# Designing a minibinder against a bacterial copper-binding protein

The target is a copper-binding protein from a Betaproteobacteria bacterium, possibly a single domain of it.

Target sequence: MEMKGVGADKKSEAQSHKGIGTVKKIDPASGKVTIAHGPIATMKWPAMNMTFTVKDKALLGKFSQDKKVEFEFVEQGSDYLITSVK

Starting binder, 92 residues: GSVEFREDPGGTMYVYVRLPNGQEFEMNVFPEDDERAKAIYRFLFREYLKLVRENRKNPSPEIRRLIRRFEELFRRMERRFPGIDFEEVLNQ

Backbone model:
Amino acid sequence: MEMKGVGADKKSEAQSHKGIGTVKKIDPASGKVTIAHGPIATMKWPAMNMTFTVKDKALLGKFSQDKKVEFEFVEQGSDYLITSVK
Amino acid sequence: GSVEFREDPGGTMYVYVRLPNGQEFEMNVFPEDDERAKAIYRFLFREYLKLVRENRKNPSPEIRRLIRRFEELFRRMERRFPGIDFEEVLNQ
């Protein structure tokens, strides 16, 4: 199953993680959103205030100060990129 | 980049970190709960290792200063939580 093995090697792309928190700060110029989030078990992260990157401008528009959000992100290099929010 | 310590009345110590890529995080590094202290140390050590790897690839005085600041932070946590075996925490 050579095609299956090649597809498995695409795991170099980041795993998705889920978080819940409150938006503390939005910087539209840099696309950065600071979220006070609870623990994130899949990352083994404690609760903290953390800056995430939102590259999609439409997605960035869904964040507002003090809004409680459920979000998904991936780790890409040293960045944590939000991929969805509700 | 920077690593700043701010000690508040009541014995909490907040750390504020700004990394060279603009990422920031902030947390109380002196929680009352040992399990929370373990989770915090693990998170910080993972971020620290990213800096160590980057400095090996592209040596930088800025990154080396950040590395030294993280190492001071670890020493402060180790002194604050002498009953926690942080080496064991990192091996899990």

All structures and binding effects described here were computed, not measured, and may be mistaken.

Variant 1. K50F changed a binder helix lysine that formed a salt bridge with target Glu75 and a hydrogen bond with target Tyr80. Against the target, the K50F form was predicted to perform worse than the incumbent, the best design so far and here still the starting one. Phe50 lay against target Gly77 and Ser78, and binder Asn21 lost its hydrogen bond to target Asp79. The uncharged ring probably could not make up for the lysine's polar bonds.

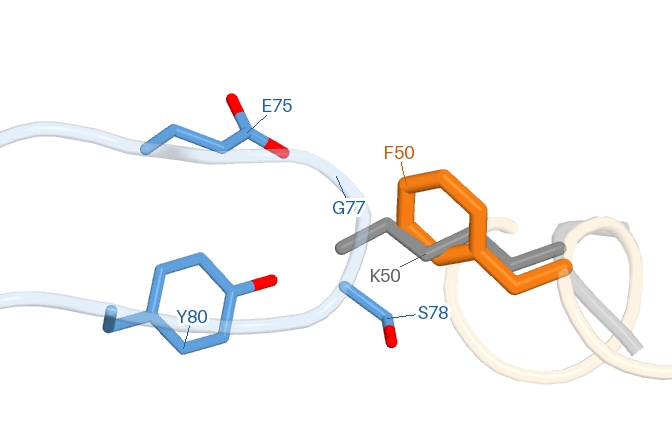
K50F with target Glu75, Gly77, Ser78 and Tyr80, showing the old side chain in gray, the new one in orange and target residues in blue. These views use one predicted model apiece and draw its polar contacts as dashes; a bond that most other predictions lack is treated as absent in the text.

Variant 2. A39T changed an alanine in the same helix that rested on target Pro46. No effect on affinity was expected, and the incumbent stayed. Thr39 rested on the same proline, so the position apparently had room for a slightly larger side chain but gained nothing from it.

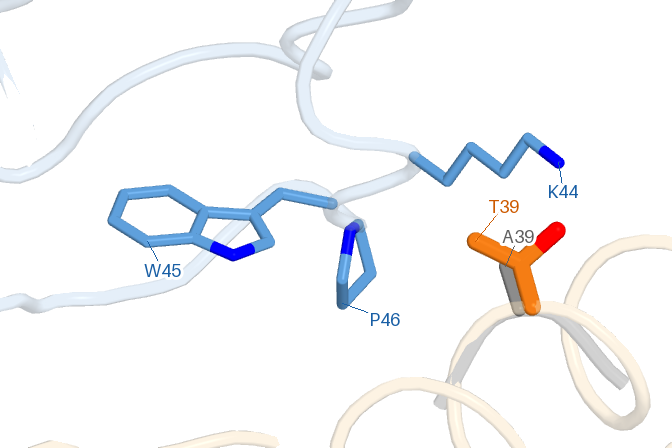
A39T with target Lys44, Trp45 and Pro46.

Variant 3. N21Y, F25L and E26F came together. Binder Asn21, in a loop, hydrogen-bonded to target Asp79; on the binder's third strand, Phe25 lay on target Met50 and Glu26 paired backbones with target Asn49. Of the two designs, the better predicted binder was the incumbent. Tyr21 leaned on target Ser78, Leu25 still met Met50, and Phe26 kept the pairing while adding side-chain contact with Asn49. Losing the Asp79 bond or shrinking the group over Met50 may have hurt, but neither was tested alone here.

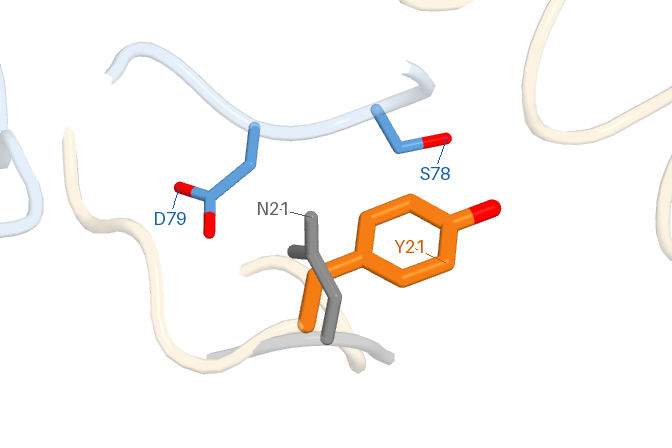
N21Y with target Ser78 and Asp79.

Variant 4. I40V shortened a binder helix isoleucine that sat against target Pro46. The I40V form was predicted to outperform the incumbent and took its place. Val40 kept the contact, and binder Met27 now reached Pro46 too. Removing a methyl group may have let the surrounding nonpolar side chains settle more closely around the proline ring.

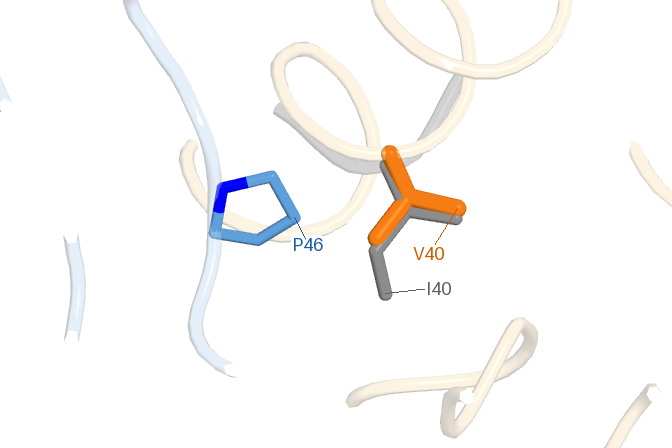
I40V with target Pro46.

Variant 5. Q23N, E54Q and K57R were made together. Binder Gln23, on the strand, lay against target Met50 and Tyr80, while helix residues Glu54 and Lys57 had no lasting contact with the target. The predicted effect on affinity was beneficial, and all three changes were carried forward. Asn23 hydrogen-bonded to target Lys32, Asp79 and the Ser78 backbone, and touched Thr51; Gln54 and Arg57 made no steady contact. An amide can both donate and accept hydrogen bonds, which suits a spot between a lysine and an aspartate, but the gain belonged to the set as a whole.

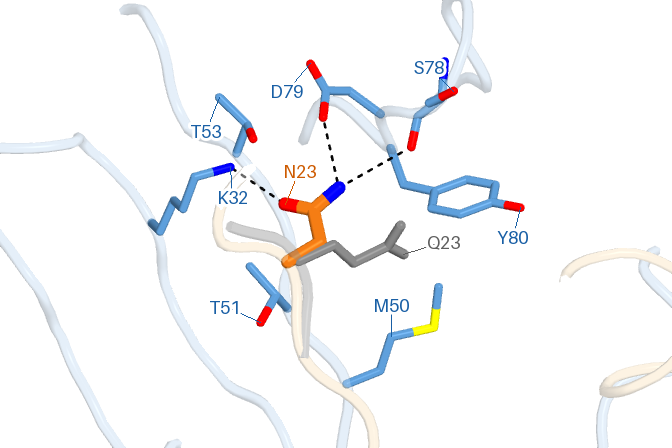
Q23N with target Lys32, Met50, Thr51, Ser78, Asp79 and Tyr80.

Variant 6. N28S changed a binder strand residue with no stable target contact. Of the two, the variant was computed to bind better, and it became the incumbent. Ser28 made no stable contact either, but hydrogen bonds appeared between the binder's Asn21 backbone and target Lys32, and between binder Arg36 and the target's Ala47 backbone. Any benefit was probably indirect, perhaps a small adjustment in how the binder sat.

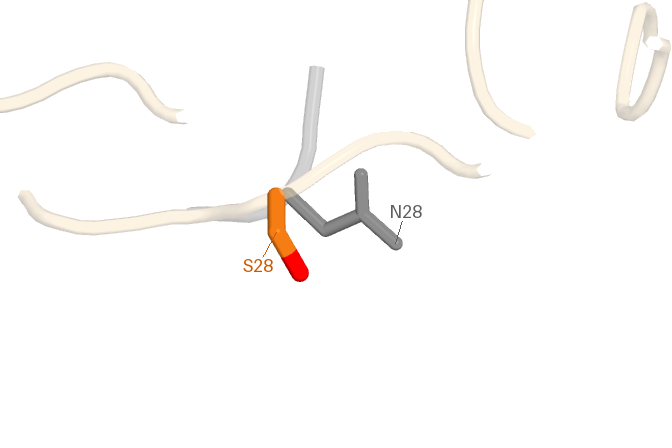
N28S, with no target residue near enough to be drawn.

Variant 7. Q92E put a negative charge on the binder's last residue, which only grazed target Lys44. The Q92E form was predicted to perform on a par with the incumbent and was not kept. Glu92 also only grazed the lysine. Chain ends are often mobile, which may explain why the opposite charges formed no salt bridge.

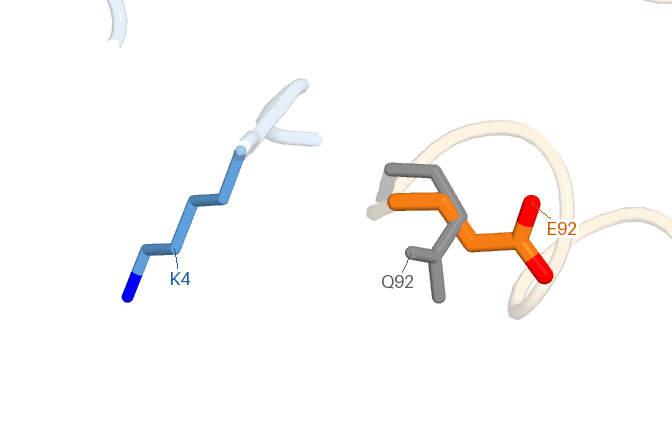
Q92E with target Lys4, the old binder laid onto the new pose.

Variant 8. Q92M gave the same glutamine, at the fringe of target Lys44, a nonpolar replacement. No effect on affinity was expected, so Gln92 remained. Met92 hardly met the lysine, and binder Arg42 came near that like charge without evident cost. The terminus seemed too loosely engaged for its chemistry to matter much.

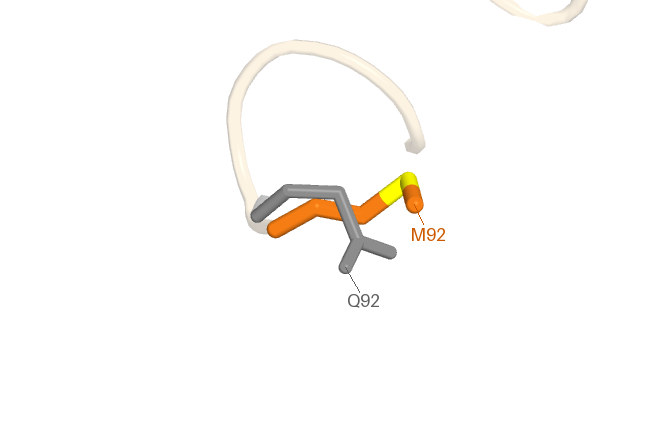
Q92M, with no target residue within drawing range.

Variant 9. F30P, R36V and K38E were combined. Of these binder residues only Arg36 held the target steadily, through its hydrogen bond to the Ala47 backbone. Neither design was predicted to be the better binder, and the incumbent stood. None of the new side chains made lasting contact, and the bond from binder Asn21 to target Lys32 vanished too. The bonds that had appeared with N28S therefore looked dispensable, leaving that earlier gain unexplained by contacts.

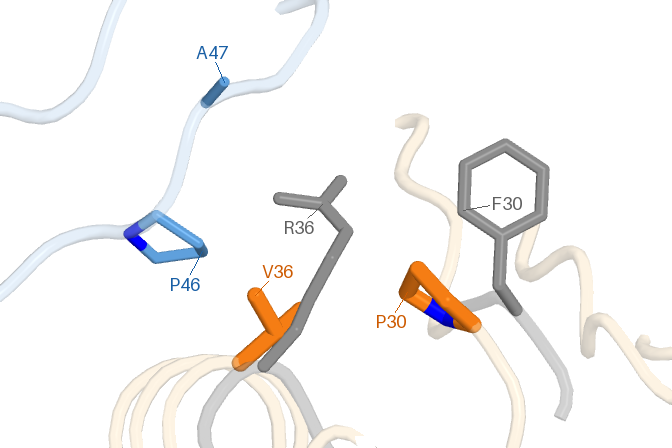
R36V and F30P with target Pro46 and Ala47.

Variant 10. N21E, G22W and E47M came together. The binder's Asn21 backbone bonded to target Lys32, Gly22 brushed target Lys32 and Thr51, and Glu47 lay against target Tyr80 and hydrogen-bonded to it. This form was predicted to perform far worse than the incumbent. All three new residues made only glancing contact. Binder Asn23 lost its bonds to target Lys32 and Asp79, and binder Glu24 its salt bridge to target Lys25, although binder Glu26 and Arg46 gained bonds to target Asn49 and the Met43 backbone. Glycine permits backbone angles that tryptophan resists, so the start of the strand may have been distorted; losing the Tyr80 bond could also have contributed.

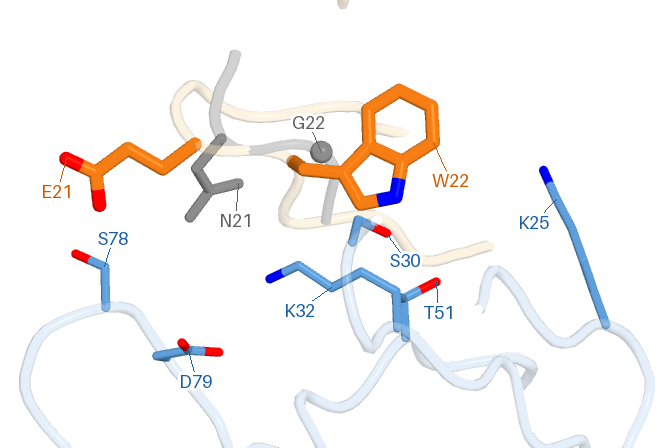
G22W and N21E with target Lys25, Ser30, Lys32, Thr51, Ser78 and Asp79.

Variant 11. G22D, N23W and R36E changed the binder glycine beside target Lys32 and Thr51, the asparagine bonded to target Lys32, Ser78 and Asp79, and the arginine bonded to target Ala47. The predicted effect on affinity was strongly detrimental. Trp23 spread over target Thr51, Phe52, Thr53 and Asp79, keeping only the Asp79 hydrogen bond. Asp22 hardly engaged the target, and Glu36 made no steady contact. This variant and the previous one both replaced Gly22, which cast suspicion on that change without isolating it.

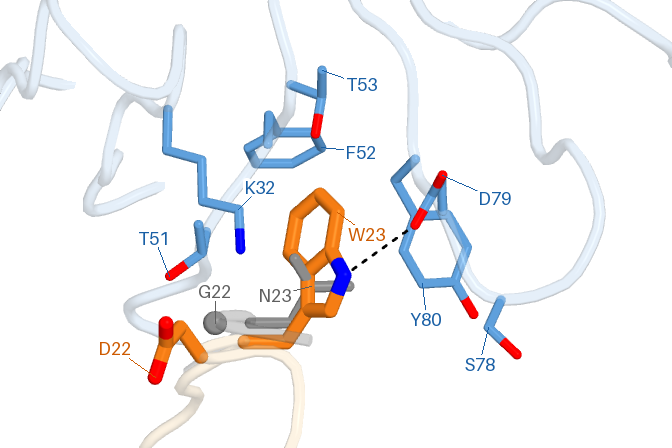
N23W and G22D with target Lys32, Thr51, Phe52, Thr53, Ser78 and Asp79.

Variant 12. N23Q restored the binder's original glutamine in place of the asparagine bonded to target Lys32, Asp79 and Ser78. Neither design came out ahead in predicted binding, and Asn23 stayed. Gln23 kept only the bond to the Ser78 backbone, while binder Asn21 picked up target Asp79 and binder Phe43 lost touch with target Met50. The neighboring asparagine may have compensated. Either amide served here, a further reason not to credit Q23N alone for variant 5.

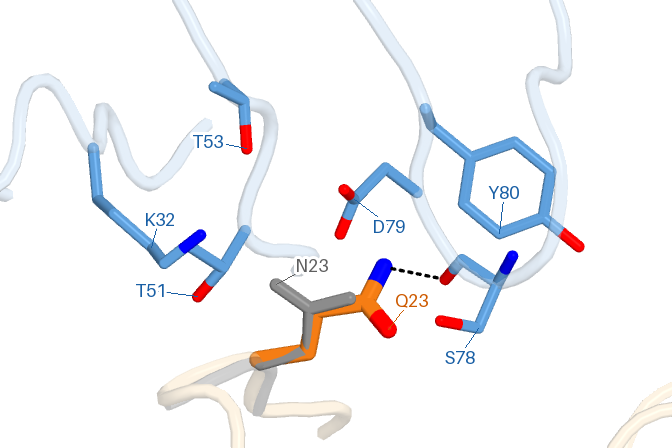
N23Q with target Lys32, Thr51, Thr53, Ser78, Asp79 and Tyr80.

Variant 13. E24K, K50E and Q92N were made together. Binder Glu24 formed a salt bridge with target Lys25 and backbone bonds with Thr51, Lys50 held target Glu75 and Tyr80, and Gln92 skimmed target Lys44. This form was predicted to bind less well than the incumbent. Lys24 kept the backbone bonds but faced a like charge in Lys25, Glu50 lost steady contact, and Asn92 gained a backbone hydrogen bond with Lys44. Binder Phe43 also left target Met50. The two charge reversals, each breaking a salt bridge, were the likeliest causes.

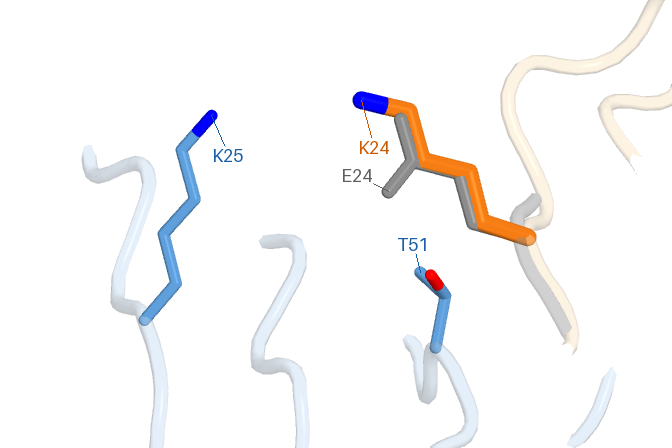
E24K with target Lys25 and Thr51.

Variant 14. R36Q changed the binder arginine that reached the target's Ala47 backbone, this time alone. No effect on affinity was expected, and the change was dropped. Gln36 had no lasting contact, and the bond between binder Asn21 and target Lys32 disappeared again. As in variant 9, these bonds seemed to add little, perhaps because water can satisfy exposed polar groups just as well.

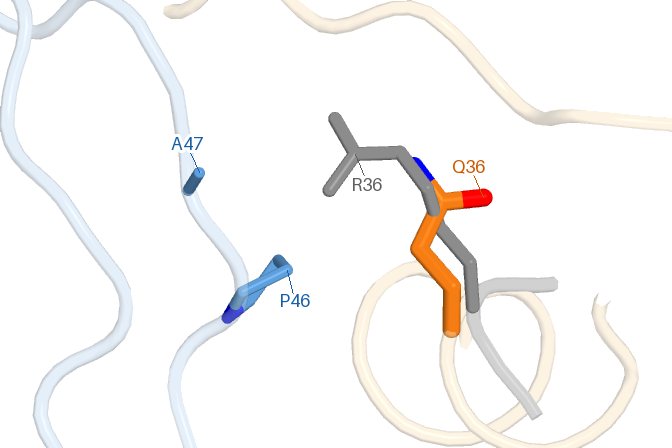
R36Q with target Pro46 and Ala47.

Variant 15. V40W enlarged the binder valine resting on target Pro46. Of the two, the incumbent was the better predicted binder. Trp40 touched target Met48 as well as Pro46, and binder Glu47 ended up near target Glu75, a like charge. The large ring may have pushed the helix out of its preferred position. Valine had now beaten both isoleucine and tryptophan, suggesting limited space.

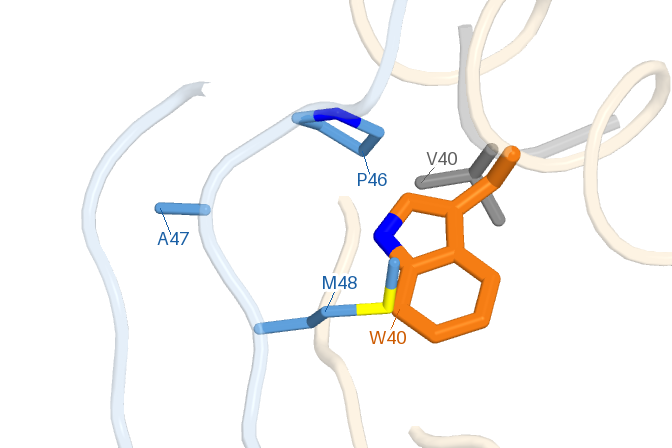
V40W with target Pro46, Ala47 and Met48.

Variant 16. N21T changed the binder loop residue whose backbone bonded to target Lys32. The N21T form was predicted to match the incumbent, which was retained. Thr21 made only faint contact with Lys32. That bond again appeared optional, and another small polar residue was tolerated.

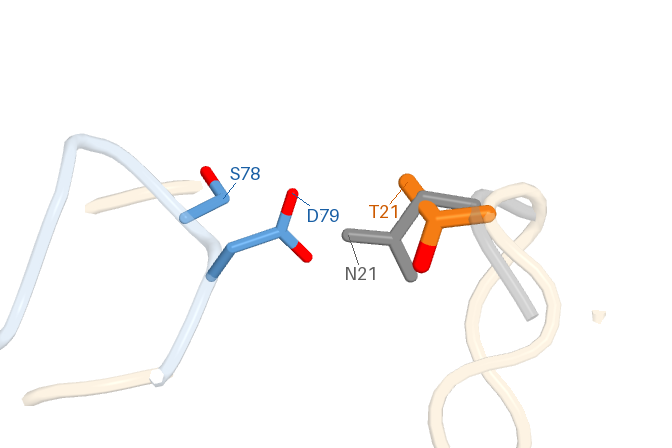
N21T with target Ser78 and Asp79.

Variant 17. N23Y, E24D and F25N altered consecutive binder strand residues, which had held target Lys32, Ser78 and Asp79, target Lys25 and Thr51, and target Met50, respectively. The predicted effect on affinity was detrimental. Tyr23 made broad contact and hydrogen-bonded to target Thr53 and the Tyr80 backbone, but gave up the asparagine's bonds. The shorter Asp24 kept its backbone bonds without bridging to Lys25, and Asn25 set a polar amide against nonpolar Met50. Any of these losses might have outweighed the tyrosine's extra surface.

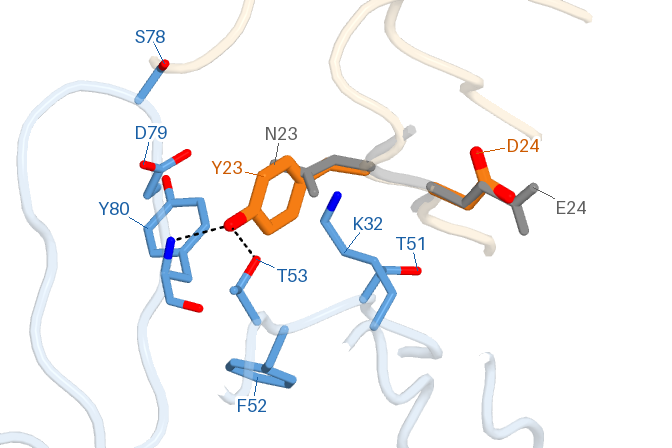
N23Y and E24D with target Lys32, Thr51, Phe52, Thr53, Ser78, Asp79 and Tyr80.

Variant 18. N23D, E24R and E26A changed the binder asparagine between target Lys32 and Asp79, the glutamate bridged to target Lys25, and the glutamate whose backbone paired with target Asn49. The better predicted binder was the incumbent. Asp23 formed a salt bridge with Lys32 but sat near the negative Asp79, and Arg24 faced the positive Lys25. Backbone pairing survived at both Arg24 and Ala26, so charge repulsion was a plausible cause, though no change was isolated.

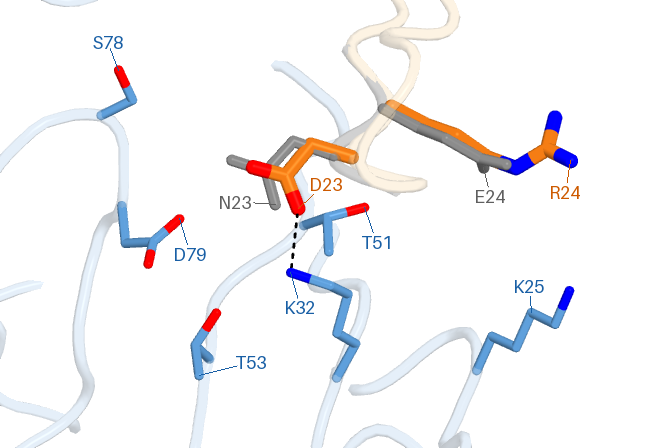
N23D and E24R with target Lys25, Lys32, Thr51, Thr53, Ser78 and Asp79.

The best design overall was variant 6, which carried Q23N, N28S, I40V, E54Q and K57R. It was predicted to bind far better than the starting design, with a confidently modelled interface.

Final sequence: GSVEFREDPGGTMYVYVRLPNGNEFEMSVFPEDDERAKAVYRFLFREYLKLVRQNRRNPSPEIRRLIRRFEELFRRMERRFPGIDFEEVLNQ

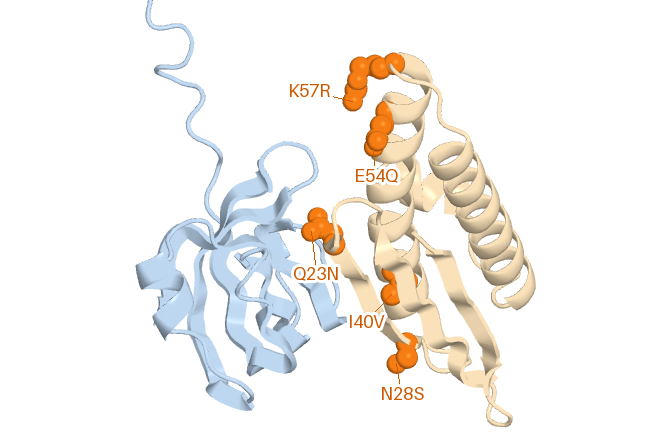
The whole final complex, with the target in pale blue, the binder in pale orange and side chains that differ from the start as orange spheres.

The predictions favored a binder that meets this target with a strand and a helix. On the strand, binder positions 24 and 26 paired backbones with target Thr51 and Asn49. The favored side chains were a neutral amide at 23, between target Lys32 and Asp79, and a glutamate at 24, long enough to reach target Lys25. Binder Phe25, Met27 and Phe43 covered the nonpolar patch of target Trp45, Met48 and Met50, although the last two binder positions were never varied.

On the helix, the predictions favored compact residues against target Pro46: alanine or threonine at binder position 39 and valine at 40. Binder Arg46 and Lys50 supplied positive charge for target Glu75, while Glu47 and Lys50 hydrogen-bonded to target Tyr80. Serine was preferred to asparagine at binder position 28, and positions 36 and 92 tolerated varied chemistry.

The clearest things to avoid were bulk at binder position 40 and trading Lys50 for a nonpolar ring. Replacing Gly22, putting an aromatic residue or acid at 23, placing positive charge at 24 and giving up Phe25 also accompanied weaker predicted binding, but only in combination with other changes.